Engineer: The target is an ATP synthase F1 delta/epsilon subunit N-terminal domain-containing protein from the Parcubacteria group: MQRELKIVGNQTLTVIVRGRNVEYYNGKAKAVSSTNNKGVFDILPRHTHFISLIQNGITIHKTDASTQDIKFSNAILKVKDDIVEVYIGMERKK

The starting antibody Fv is: VH: EVTLKESGPALVKPTQTLTLTCTFSGFSLSTSTISVGWIRQPPGKALEWLANIYANDGKDYNPSLKNRLTISKDTSKNQVVLTMTNMDPVDTATYYCARLDMFDFDVWGQGTMVTVSS VL: DIQMTQSPSSLSASVGDRVTITCLASEDILMILAWYQQKPGKAPKLLIYAASNLQSGVPSRFSGSGSGTDYTLTISSLQPEDFATYYCQQGYGFPWTFGGGTKVEIK

Where do they meet?

Analyst: Numbering each chain sequentially, the antibody covers a hydrophobic patch formed by target I51, I76, Y87 and M90, along with charged target residues including R18, R20 and K80. All structures and binding effects here are computed estimates that would need confirming by experiment.

Engineer: Heavy-chain I34, in CDR-H1, only grazes target N21. Does I34D improve binding, or is it a liability?

Analyst: Neither; it's predicted to be about neutral. Aspartate also just brushes N21, so probably little is at stake. Isoleucine stays.

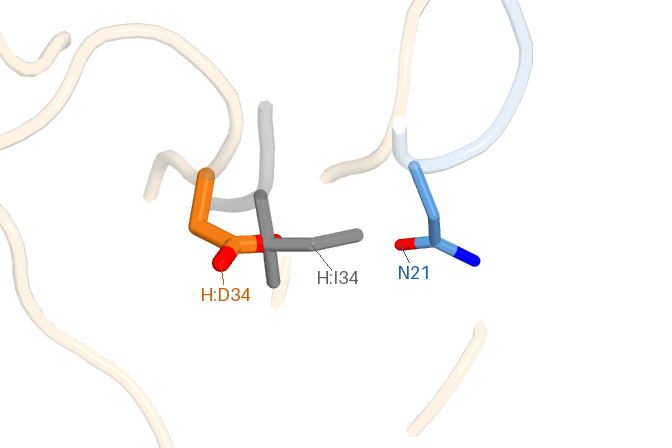
Heavy-chain I34D beside target N21, with the old side chain gray, the new one orange and target residues blue. Throughout, dashed lines are the polar contacts of just the one model drawn; the description keeps to bonds found in a majority of the models.

Engineer: Light-chain L30, in CDR-L1, rests against target I51 and S52. Would dropping L30M from the panel mean missing a better binder?

Analyst: No, drop it; predicted binding declines. The mutant's placement is uncertain, but leucine's compact branch may fit better than flexible methionine.

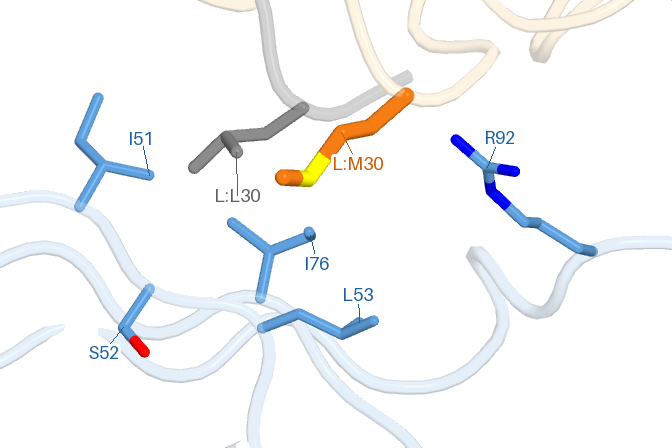
Light-chain L30M with target I51, S52 and L53.

Engineer: Nearby, light-chain I32 contacts target I76. Does I32F make this a better binder?

Analyst: No, a far worse one in the predictions. No reliable bound structure emerges; the ring may be too bulky here.

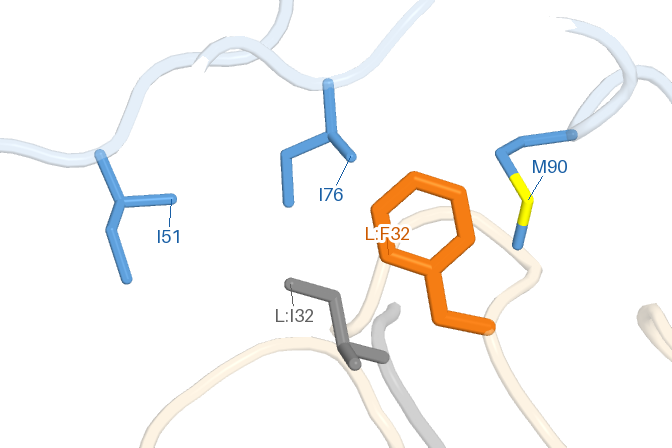
Light-chain I32F with target I51, I76 and M90.

Engineer: Heavy-chain D60, in CDR-H2, forms a salt bridge with target K80. Does D60I tend to improve or spoil binding?

Analyst: It's predicted to spoil it badly. The new contacts are unresolved, but isoleucine cannot pair with lysine's charge, which is the likely cost.

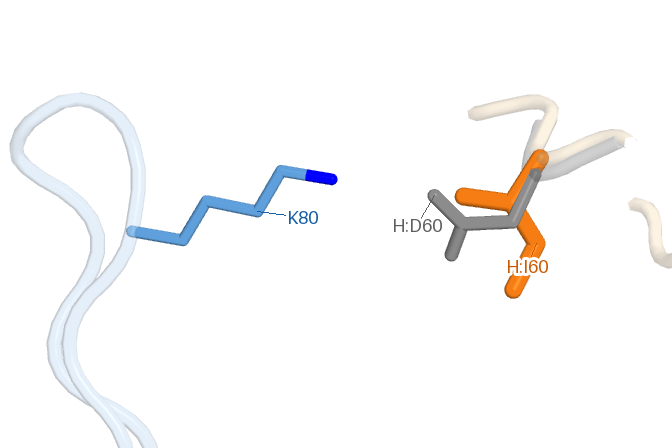
Heavy-chain D60I laid onto the earlier design's pose, beside target K80.

Engineer: Heavy-chain D104, in CDR-H3, makes a salt bridge with target R20. Is D104Y an improvement or a liability?

Analyst: A severe predicted liability, with no dependable binding geometry. Tyrosine removes the charge and adds bulk, and either could hurt.

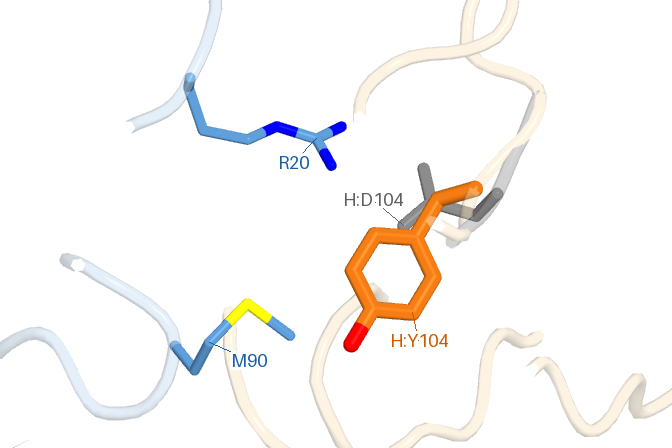
Heavy-chain D104Y laid onto the earlier design's pose, with target R20 and M90.

Engineer: Heavy-chain D104S replaces the same partner of R20 with something small. Would I miss a better binder by skipping it?

Analyst: No, computed binding falls sharply, and the pose is again uncertain. Since small and large replacements both suffer, the missing charge is probably the cause.

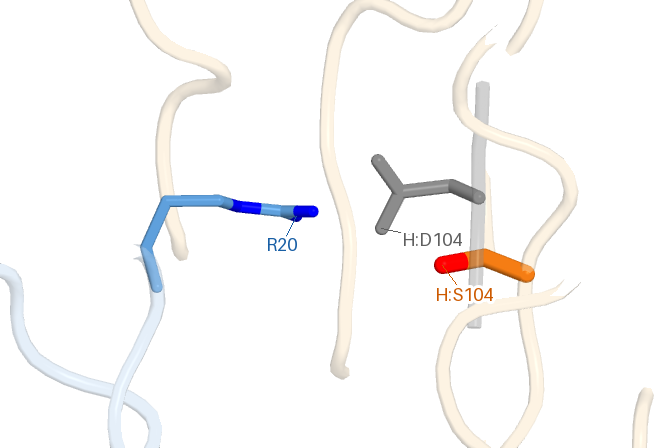
Heavy-chain D104S beside target R20.

Engineer: Light-chain Y49, a framework residue, lies against target R20. Does Y49E make a better binder?

Analyst: No, it's predicted to be far worse, and it can't be placed reliably. Arginine often lies well against an aromatic face, and an opposite charge apparently cannot substitute.

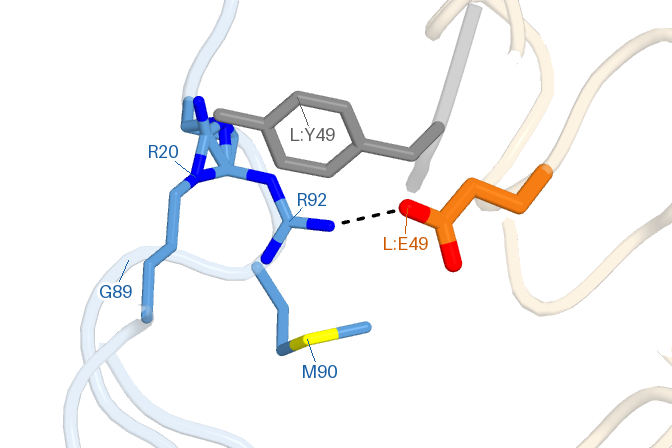
Light-chain Y49E with target R20, M90 and R92.

Engineer: Heavy-chain D101, in CDR-H3, meets target R20 through packing, a salt bridge and a backbone hydrogen bond, and also hydrogen-bonds to target N21's backbone. Could you tell me whether D101P improves or spoils binding?

Analyst: It improves predicted binding and becomes the best design so far. Proline keeps only the packing against R20. Heavy-chain S32 also loses its hydrogen bond to target E23, and light-chain A50 its contact with target M90. The contacts don't explain the gain; perhaps proline holds the loop in a favorable shape.

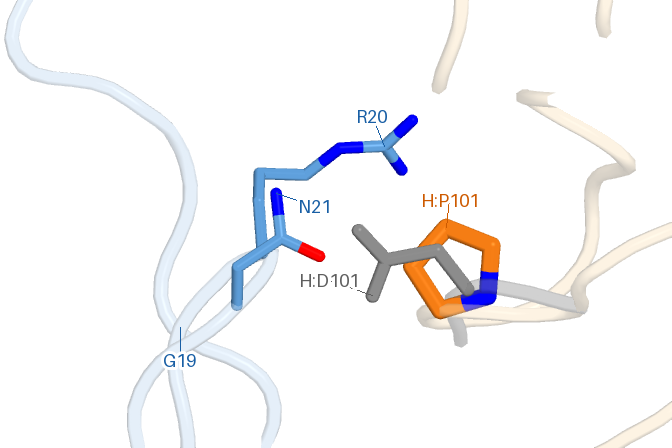
Heavy-chain D101P with target G19, R20 and N21.

Engineer: With proline carried forward, neighboring heavy-chain M102 presses against target R20 and Y87. Does M102N help, or is it a liability?

Analyst: It's a large liability in the model. Its contacts are uncertain, but short, polar asparagine probably cannot reproduce methionine's hydrophobic packing.

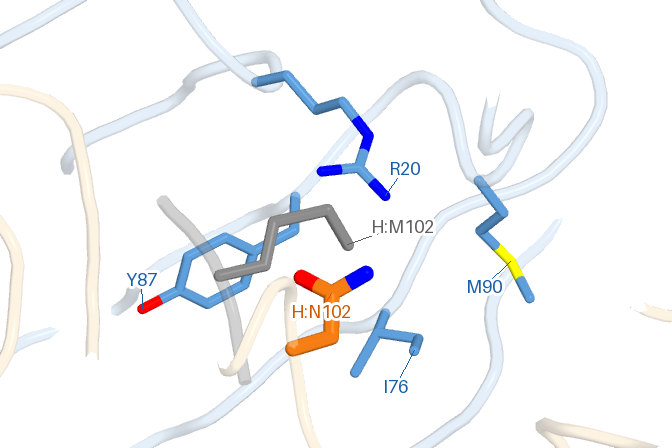
Heavy-chain M102N with target R20, I76, Y87 and M90.

Engineer: Light-chain N53, in CDR-L2, now only skims target M90. I'm tempted to drop N53S. Would I miss a better binder?

Analyst: No, it's expected to bind about the same. Serine hydrogen-bonds to target E91's backbone and light-chain A50 regains M90, with no clear net benefit. Asparagine stays.

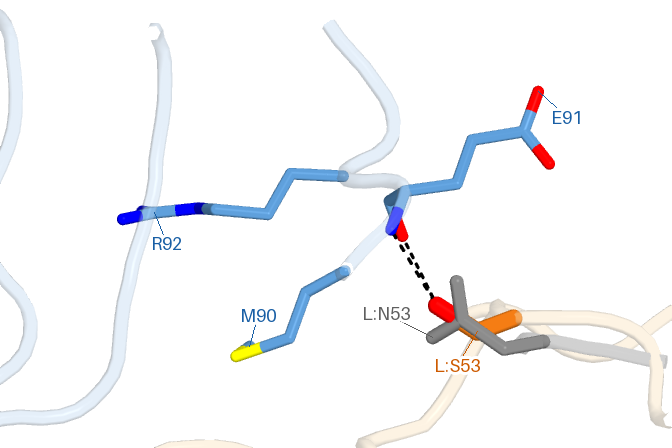
Light-chain N53S with target M90, E91 and R92.

Engineer: Back at heavy-chain M102, against target R20 and Y87, does M102Q make a better binder?

Analyst: No, a worse one, by prediction. Glutamine keeps both contacts and hydrogen-bonds to target R20 and the I88 backbone, while heavy-chain T33 gains a backbone hydrogen bond to target R18. Burying a polar amide may cost more than those bonds repay.

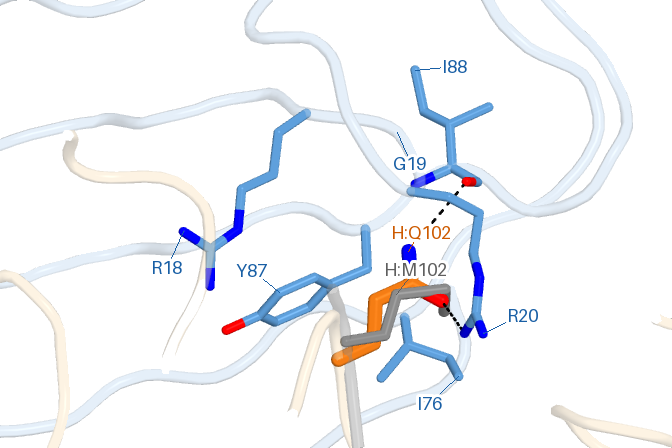
Heavy-chain M102Q with target R18, R20, Y87 and I88.

Engineer: Light-chain L30 currently leans on target I51. Does L30S tend to improve or spoil binding?

Analyst: It tends to spoil modelled binding. Serine loses I51 and scarcely reaches target L53, so it seems too small and polar for this patch.

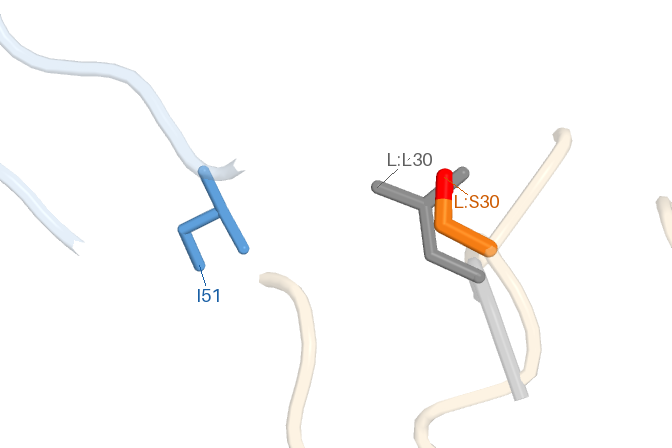
Light-chain L30S beside target I51.

Engineer: Heavy-chain T33, in CDR-H1, has no consistent target contact in the best design so far. Is T33V an improvement or a liability?

Analyst: A predicted improvement, and it's carried forward with D101P. Valine settles against target E23. Exchanging a hydroxyl for a methyl preserves the branched shape and may make the side chain easier to bury.

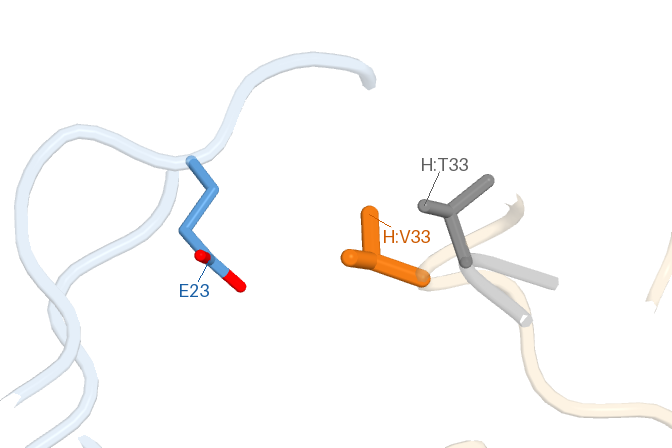
Heavy-chain T33V beside target E23.

Engineer: Heavy-chain P101 sits against target R20. Would leaving out P101E mean missing a better binder?

Analyst: No, predicted binding drops steeply. Glutamate forms a salt bridge with target R18, contacts R20 and N21, and hydrogen-bonds to the N21 backbone, but heavy-chain M102 loses target M90. Proline's constraint on the loop may matter more than added polar contacts.

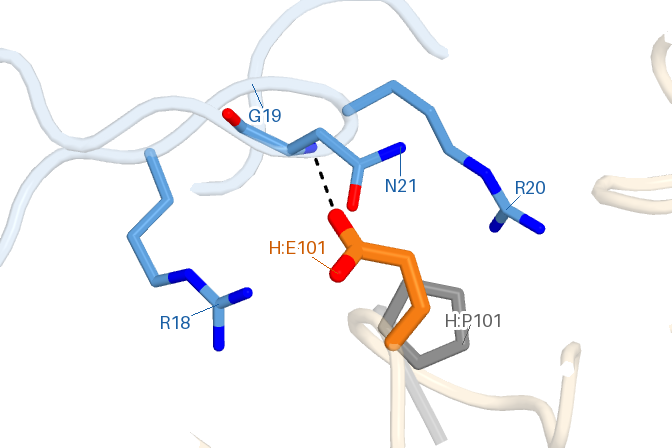
Heavy-chain P101E with target R18, R20 and N21.

Engineer: Does heavy-chain P101V, a nonpolar replacement at that R20 contact, make a better binder?

Analyst: No, it's computed to be far worse. Valine still touches R20, and heavy-chain V33 gains target R18, but light-chain N53 loses a hydrogen bond it now makes to target E91's backbone. That again suggests proline's ring matters, beyond being nonpolar.

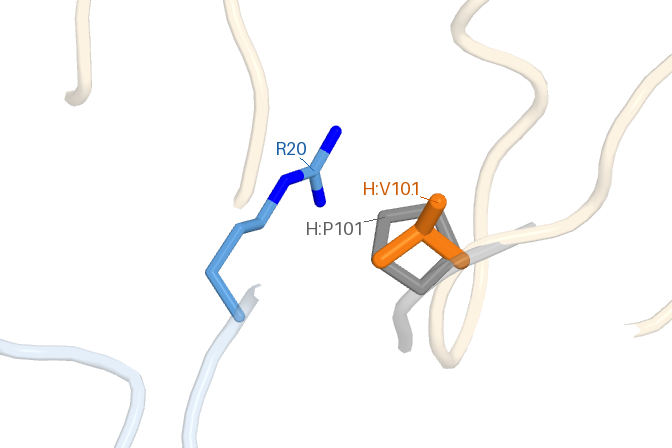
Heavy-chain P101V beside target R20.

Engineer: Light-chain Y49 still lies against target R20. Does Y49N improve or spoil binding?

Analyst: It's predicted to spoil it severely, leaving no trustworthy pose. Like glutamate, asparagine lacks the broad ring that probably supports the arginine.

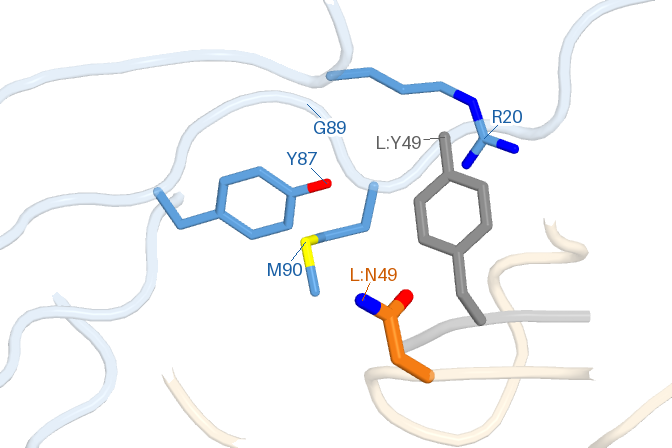
Light-chain Y49N with target R20, Y87 and M90.

Engineer: Light-chain L30 now touches target I51 and L53. Does L30Y improve binding, or is it a liability?

Analyst: It's a major predicted liability. Tyrosine keeps L53 but loses I51, and light-chain N53 loses its bond to target E91's backbone. Together with methionine and serine, this suggests that leucine's size and shape both count.

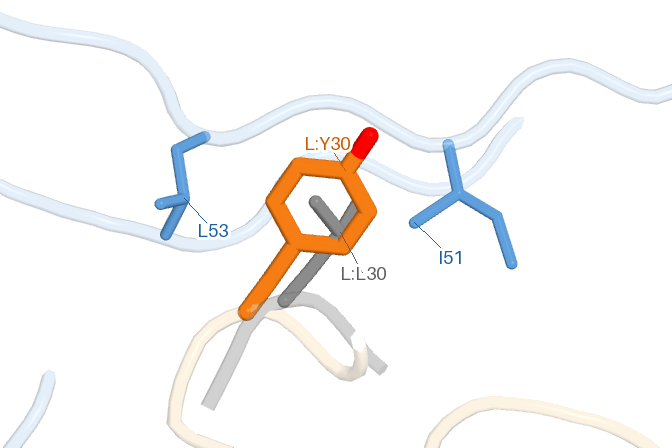
Light-chain L30Y with target I51 and L53.

Engineer: Heavy-chain A55, in CDR-H2, makes no lasting target contact. I'm tempted to drop A55Y. Would I miss a better binder?

Analyst: Yes, keep it; it's predicted to bind better. Tyrosine rests on target I16 and hydrogen-bonds to target E85, while heavy-chain V33 gains contact with target R18. The ring probably spans a gap that alanine cannot, offering a nonpolar face to I16 and a hydroxyl to E85.

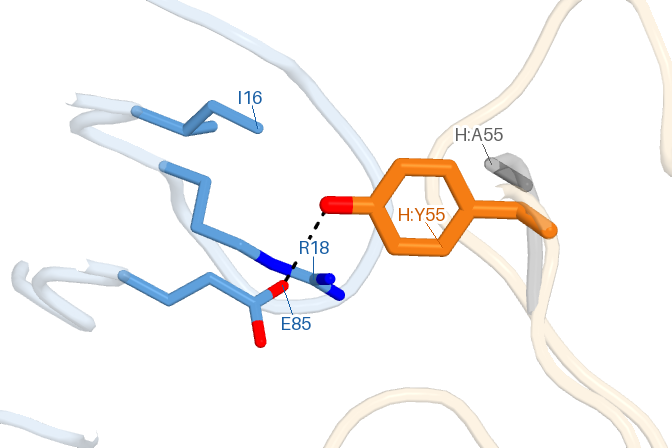
Heavy-chain A55Y with target I16, R18 and E85.

Engineer: Which design ranks best overall?

Analyst: Heavy-chain T33V+A55Y+D101P, which is predicted to bind far better than the start and has a confidently modelled interface: VH: EVTLKESGPALVKPTQTLTLTCTFSGFSLSTSVISVGWIRQPPGKALEWLANIYYNDGKDYNPSLKNRLTISKDTSKNQVVLTMTNMDPVDTATYYCARLPMFDFDVWGQGTMVTVSS VL: DIQMTQSPSSLSASVGDRVTITCLASEDILMILAWYQQKPGKAPKLLIYAASNLQSGVPSRFSGSGSGTDYTLTISSLQPEDFATYYCQQGYGFPWTFGGGTKVEIK

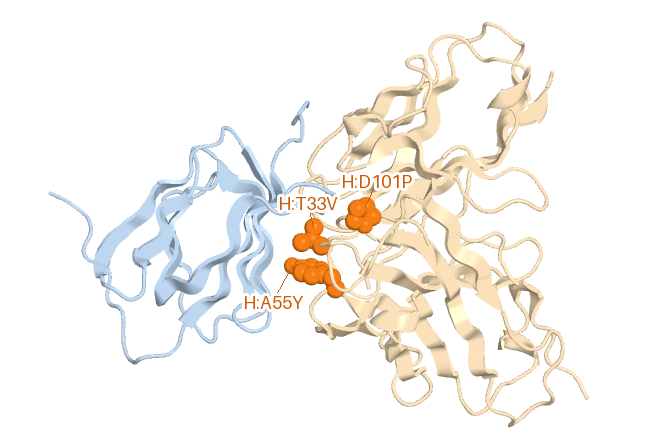
The whole final complex, with the target pale blue, the binder pale orange and the side chains of heavy-chain T33V+A55Y+D101P as orange spheres.

Engineer: What does this target want from a binder?

Analyst: The predictions favor surrounding target R20 with a negative charge at heavy-chain 104, an aromatic ring at light-chain 49 and proline at heavy-chain 101, while heavy-chain D60 pairs with target K80. On the hydrophobic patch, they favor closely fitting nonpolar side chains: light-chain L30 and I32 and heavy-chain M102. Heavy-chain F103 and light-chain Y92 also sit there, though no mutant tests them. Near target R18 and I16, they favor valine at heavy-chain 33 and tyrosine at heavy-chain 55.

They argue against removing the charge from heavy-chain D60 or D104, taking the ring from light-chain Y49, putting aromatics at light-chain 30 or 32, or making light-chain 30 or heavy-chain 102 polar. At heavy-chain 101 and 102, extra polar contacts do not bring better predicted binding; loop shape and hydrophobic fit appear to count for more.